# A nanobody at a glycine-rich loop of an ArsR-type protein

How do you grip a surface with so few side chains? Our target was a bacterial HTH arsR-type domain-containing protein, and the site centred on a glycine-rich stretch running from Q37 to V43. It offered polar backbone, the hydrophobic L39, V43 and nearby I79, and a charged rim of E75, E77 and R86.

Here is the target: MDALAIFKALSNPTRLQIMEWLKYPSRFFDENSYTQQGLGFGVGICVGDIQRRSGLAQSVISAYLQAMKEAGLLESERIGKGTYYRRNEAVIDEFRKFISDDL

And here is the starting nanobody: EVQLVESGGGLVQPGGSLRLSCAASGFTSGILHMAWFRQAPGKEREFVAESTKDGRLFYGASVVGRFTMSRDDSKNTVYLQMNSLRAEDTAVYYCAARVRLSPTSPATYWGQGTLVTVSS

The two are predicted to dock like this:
């Protein structure tokens, strides 16, 4: 767990919003379209759905998601044509403990 | 040709257990993802459990802690161990797989379903 990388990745309002959306995906995304493909929300939310909710350009959202993955906050899975992002709960739990114990 | 065949459904009392199986056949390479769904009469199909290609497991909120998905690669079979069953778990349970058919063409296959009835 690299705490400085995590702080840098979260120093952006959209990247913070992405963390919330991925924590509560049923609140923000349409589960039926995933079910039709034989997918749950466990694998994550596809880049296109994240982009549409953000209202930002796809290249911006792709760069944000890659940066958050490189910091260890997110994991990704390629399934067919789509790339799906989910929270890395182990890293987030380590970061929470770092905040509690060392700051 | 890929086929998915579920089995193991039946009648069970509340608090009981069942183990469902989903056998994949038709020489498949490139299985990308496997999942269990269920559908009660008059309701939409509900996510139950899924496994990514690398074996990560995820569960629906209504079943987490009670159901466990597992896999036997030697038999191309996934399982759903259902414990502490409740009346609201009564449904037809479906297996789904996303499979790479060609370099550019994934497809989703569904089994025919197996009925689970939880009733006293």
């Amino acid at each position: 767990m690299d705490a400085l990388a995590i702080f840098k990745a979260l120093s952006n309002p959209t990247r913070l919003q992405i963390m919330e959306w991925l924590k509560y995906p049923s609140r923000f995304f349409d589960e039926n379209s995933y079910t039709q493909q034989g997918l749950g929300f466990g694998v994550g939310i596809c880049v296109g759905d994240i982009q549409r909710r953000s209202g930002l350009a796809q290249s911006v959202i792709s760069a944000y998601l890659q940066a958050m993955k490189e910091a260890g906050l997110l994991e990704s899975e390629r399934i067919g044509k789509g790339t799906y992002y989910r929270r890395n709960e182990a890293v987030i739990d380590e970061f929470r403990k770092f905040i509690s114990d060392d700051l | 040709e890929v086929q998915l065949v579920e089995s193991g459904g039946g009648l069970v009392q509340p608090g009981g257990s069942l183990r469902l199986s989903c056998a994949a056949s038709g020489f498949t390479s490139g299985i990308l993802h496997m999942a269990w769904f269920r559908q009660a009469p008059g309701k939409e199909r509900e996510f139950v459990a899924e496994s990514t290609k690398d074996g990560r497991l995820f569960y629906g909120a209504s079943v987490v802690g009670r159901f466990t998905m597992s896999r036997d690669d030697s038999k191309n079979t996934v399982y759903l161990q259902m414990n502490s069953l409740r009346a609201e778990d009564t449904a037809v349970y479906y297996c789904a797989a996303r499979v790479r058919l060609s370099p550019t063409s994934p497809a989703t296959y569904w089994g025919q379903g197996t009925l689970v009835t939880v009733s006293s």

Every structure and every change in binding you will meet was computed, not measured. Numbering runs sequentially along each chain, without an antibody scheme. Substitutions were always in the binder, and each mutant was built from and compared with the incumbent, the best design up to that point.

## The charged rim and the surface around I79

We began with R56V, a variant predicted to bind far less tightly than the incumbent. The binder's R56, in CDR2, had formed a salt bridge with the target's E75, while also lying near the like charge of target R86. Valine removed both the attraction and the repulsion, and no reliable pose emerged. In this background, the salt bridge may have been worth its cost.

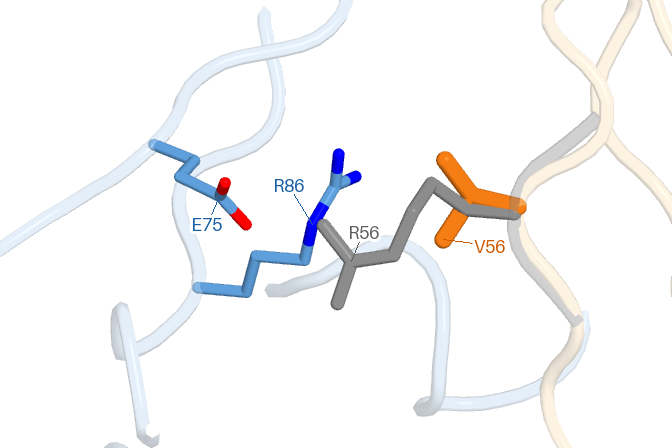
R56V is overlaid on the earlier pose near target E75 and R86, with the old side chain gray, the new one orange and target residues blue. Throughout, dashed lines are the polar contacts of just the one model drawn; the description keeps to bonds found in a majority of the models.

The sequence containing F58L and T104F was modelled to bind much more loosely, with no dependable placement. The binder's F58, in CDR2, had rested against target G42 and R86, whereas T104 in CDR3 only grazed target K81. One position lost an aromatic ring and the other gained one, and we could not separate their effects.

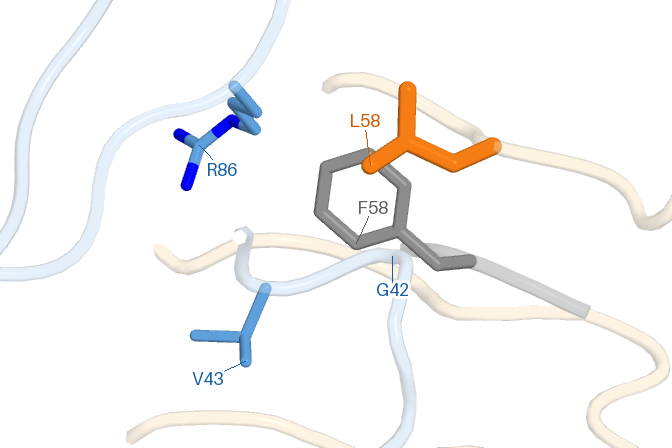
F58L is shown beside target G42, V43 and R86.

L32Y and T52S, placed together in the incumbent, shifted predicted binding sharply for the worse. The binder's L32, in CDR1, had leaned on target I79, and T52 in CDR2 on target E77. The pair added bulk at one contact and removed a methyl group at the other, leaving the pose uncertain.

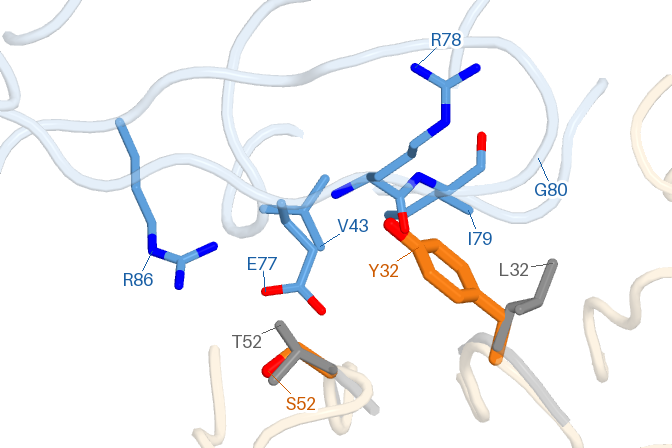
L32Y and T52S are overlaid on the earlier pose near target E77, I79 and G80.

The computed verdict on L32Y alone was a large loss, again without a trustworthy pose. So tyrosine was enough to do the damage, and T52S remained unjudged. Perhaps the longer, rigid ring could not fit where leucine had met the target's I79.

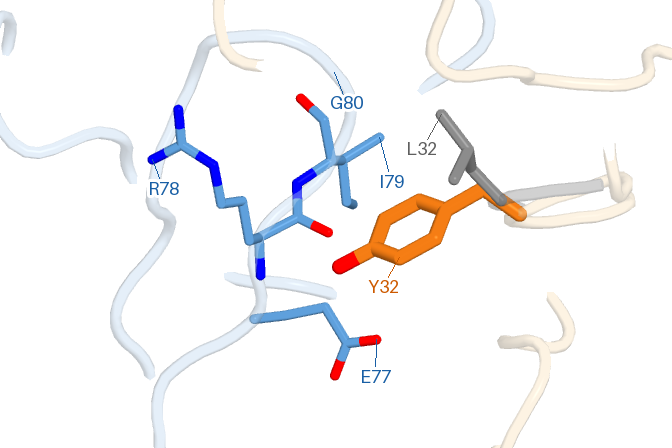
L32Y is overlaid on the earlier pose beside target E77, R78, I79 and G80.

The T104S variant was predicted to bind more tightly than the incumbent. Serine, one methyl group smaller, brushed the target's K81 just as threonine had, so the contacts did not explain the gain. This mutant became the incumbent.

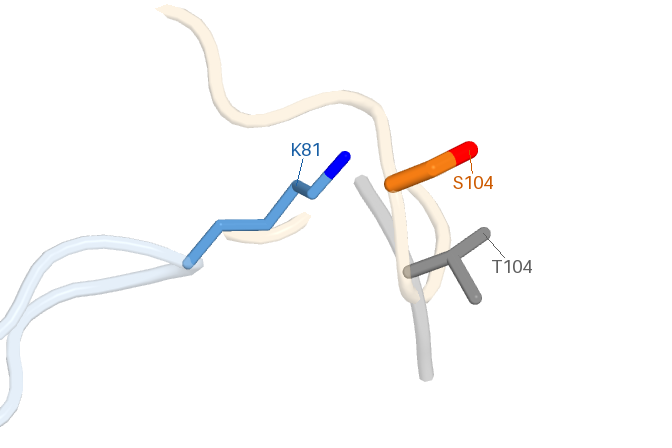
T104S is shown next to target K81.

## The glycine-rich loop and its flanks

The sequence containing E50L and R56V bound more tightly in the prediction. The binder's E50, in CDR2, had hydrogen-bonded to the backbone of target G40, G42 and V43. Leucine gave up those bonds and lay against target L39 and V43, while V56 traded the salt bridge for packing on target E77.

The neighbours adjusted too. Binder H33 gained a hydrogen bond to the backbone of target Q37, binder T52 reached target I79, and binder D54 no longer sat close to the like-charged target E77. Binder R45 and R98 lost contact with target T35 and L39, respectively.

Why might this work? Burying a carboxylate means stripping away its water, a cost leucine avoids. But remember that R56V alone had fared badly before S104 was present, and E50L was never tried alone. The credit belonged to the pair, and both were carried forward alongside T104S.

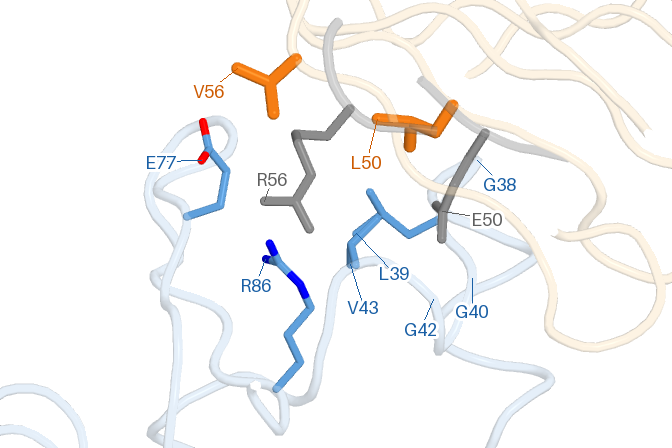
E50L and R56V are shown with target L39, G40, G42, V43, E77 and R86.

A35N, introduced into this incumbent, moved predicted binding strongly in the unfavorable direction. The binder's A35, in CDR1, had made only glancing contact with target G38, and the mutant had no convincing pose. A light contact need not mean spare room: the larger, polar amide may have lacked space or a bonding partner.

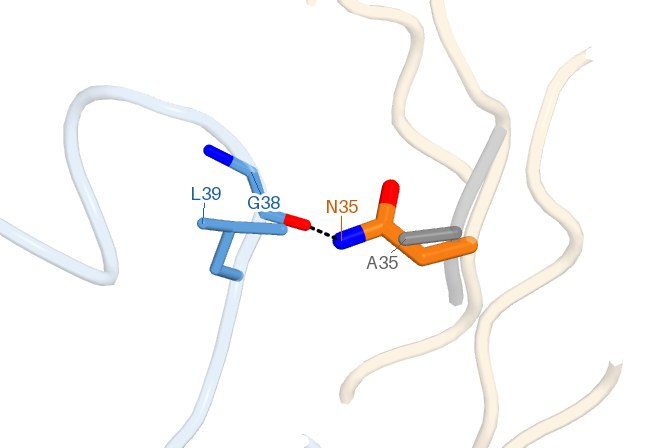
A35N is shown near target G38 and L39.

For L50M with F58T, the binding prediction was a heavy loss. The binder's L50 had covered target L39 and V43, and F58 now spanned target G42, V43, E77 and R86. A more flexible chain and a much smaller polar one replaced them, and the complex could not be placed with confidence. Either substitution might have been responsible.

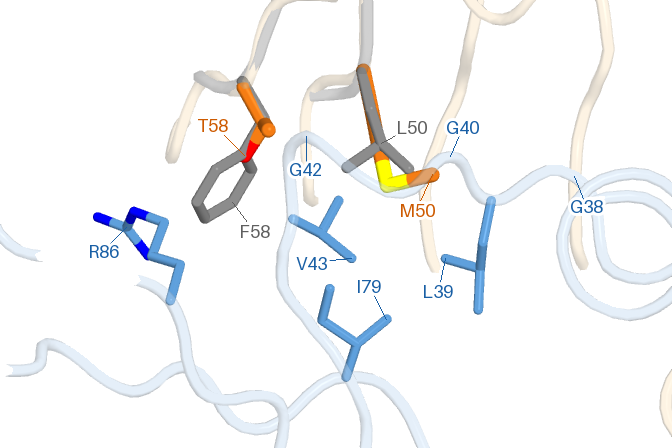
L50M and F58T are overlaid on the earlier pose near target L39, G42, V43 and R86.

The F58Y variant was expected to bind far less tightly than the incumbent. Here only a hydroxyl was added to the ring lying across target G42, V43, E77 and R86, yet the pose became unreliable. That suggested a close fit around phenylalanine, consistent with the paired mutants that had shrunk it.

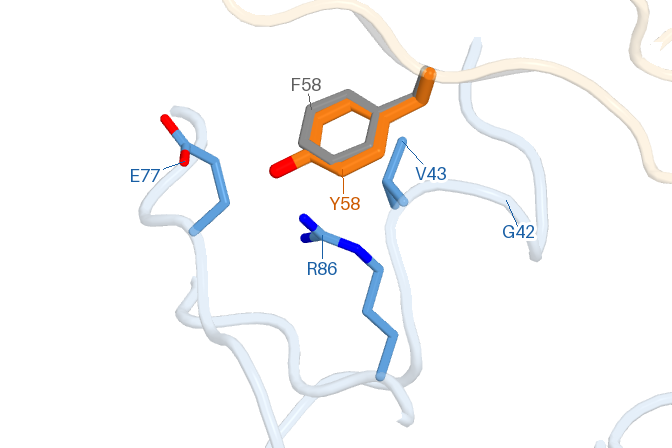
F58Y is overlaid on the earlier pose among target G42, V43, E77 and R86.

## Around Q37 and I79

The sequence containing R98P and S104A was computed to bind much more loosely and gave no credible pose. In CDR3, the binder's R98 had packed against target Q37, and S104 had skimmed target K81. Proline restricts the backbone and alanine lacks serine's hydroxyl, but the result could not tell us which mattered.

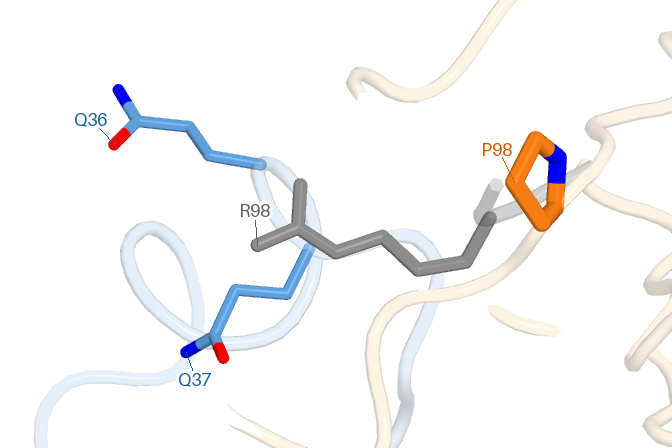
R98P is overlaid on the earlier pose beside target Q36 and Q37.

T52Y, put into the incumbent, pushed predicted binding steeply downward. The binder's compact threonine had sat against target I79. With no firm pose for the mutant, we could only infer that a large ring crowded that spot.

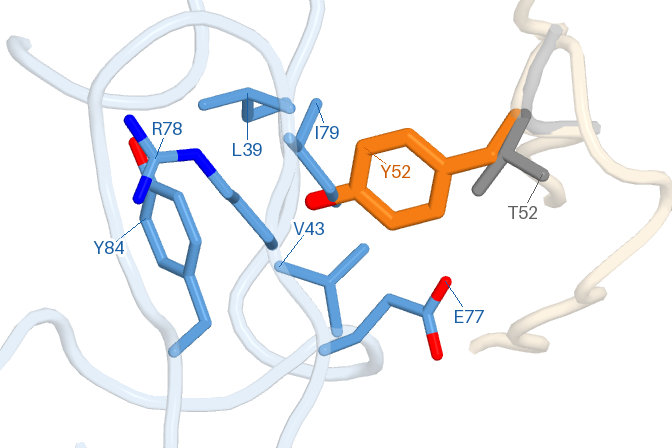
T52Y is overlaid on the earlier pose near target V43, E77, I79 and Y84.

The predicted call for H33A was a loss, though a less severe one. The binder's H33, in CDR1, had hydrogen-bonded to the backbone of target Q37 and G38 and packed against G38, L39 and I79. Alanine kept only a faint touch on I79, and binder T108 lost its bond to the backbone of target Q36. New contacts from binder R45 to target T35, and from binder R98 to target Q37 and L39, did not compensate. Histidine probably suited this place because it served both polar backbone and hydrophobic neighbours.

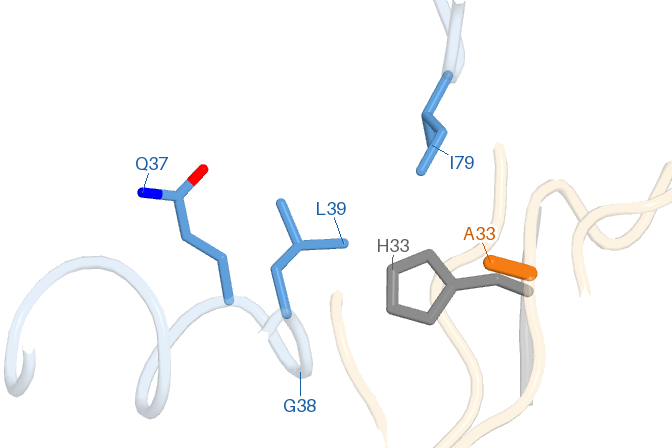
H33A is shown with target Q37, G38, L39 and I79.

The T52E variant was predicted to bind far less tightly than the incumbent, and its placement was uncertain. Threonine's contact with target I79 had been handed to a longer, charged side chain. Like tyrosine, glutamate may simply have been too big, and the target's nearby E77 could have added repulsion.

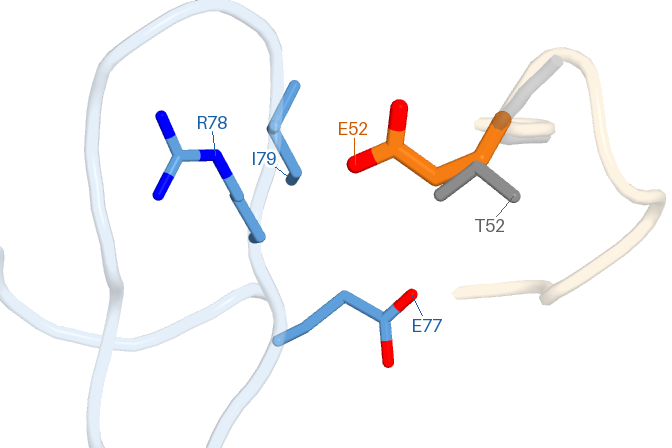
T52E is overlaid on the earlier pose beside target E77, R78 and I79.

The sequence containing R98W bound much more loosely in the model, with no secure pose. The binder's arginine had lain along target Q37. Its slender, flexible chain and charged tip may have suited that polar surface in a way a rigid ring could not.

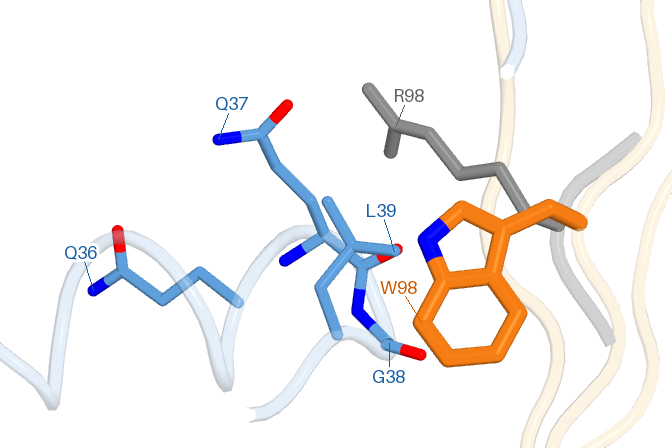
R98W is overlaid on the earlier pose near target Q36, Q37, G38 and L39.

L32I and R98Y, added together, shifted predicted binding very unfavorably. By now the binder's L32 only grazed target G80, while R98 still met target Q37. No reliable pose was found. A second aromatic at position 98 echoed the tryptophan result, although isoleucine's different branching could also have contributed.

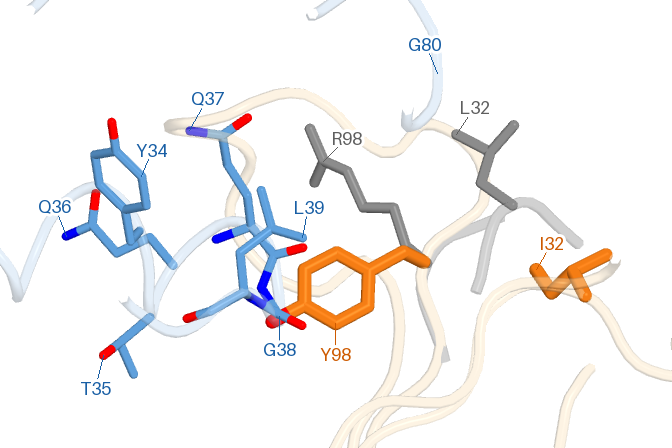
L32I and R98Y are overlaid on the earlier pose near target Q36, Q37, G38 and G80.

The computed call for F58E with R100G was a large loss. The binder's F58 had supplied broad packing, whereas R100 in CDR3 had hardly reached target G80. Glutamate might in principle pair with target R86, but no dependable pose appeared. Losing the ring was a plausible cause, though glycine could also have loosened CDR3.

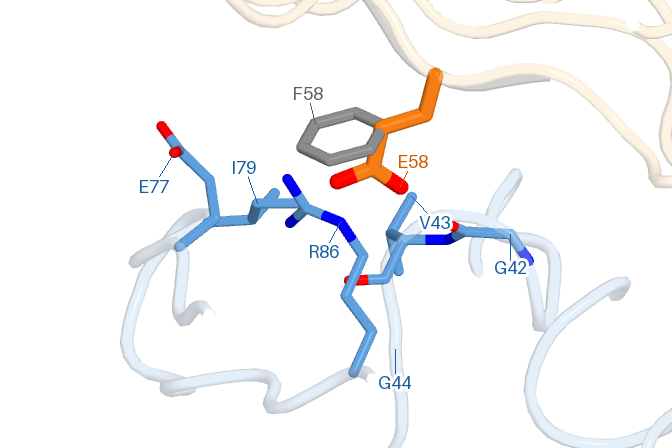
F58E is overlaid on the earlier pose among target G42, V43, E77 and R86.

## The interface as a whole

The best design carried E50L, R56V and T104S. It had a confidently modelled interface and was predicted to bind far better than the starting nanobody.

Here is its sequence: EVQLVESGGGLVQPGGSLRLSCAASGFTSGILHMAWFRQAPGKEREFVALSTKDGVLFYGASVVGRFTMSRDDSKNTVYLQMNSLRAEDTAVYYCAARVRLSPSSPATYWGQGTLVTVSS

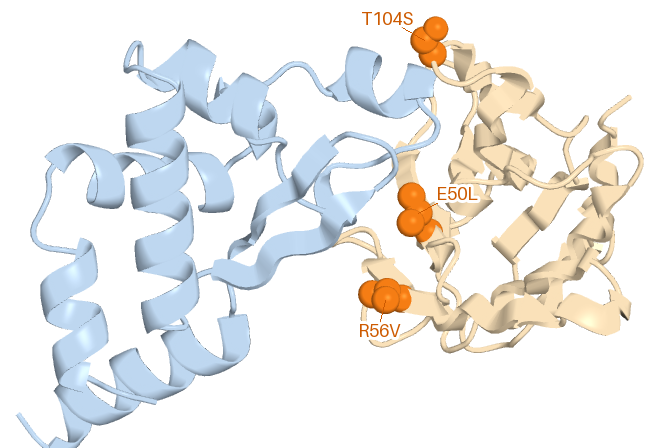
The final complex shows the target in pale blue, the binder in pale orange and the changed side chains as orange spheres.

So what did this target want? The predictions favored a binder with histidine at 33 to bond with the loop's backbone, phenylalanine at 58 across target G42, V43, E77 and R86, and a flexible arginine at 98 along target Q37. They favored hydrophobic L50 and V56 as a pair, with compact side chains at 35, 52 and 104. The binder's framework F37, F47 and W110 added packing, while T108 and the backbone of P103 added hydrogen bonds, though none of these was varied.

The predictions argued against tyrosine at binder positions 32, 52 or 58, asparagine at 35, glutamate at 52, tryptophan at 98, and trimming H33 to alanine. Above all, they favored close-fitting side chains judged with their neighbours, since the same valine at 56 appeared in both a large predicted loss and a predicted gain.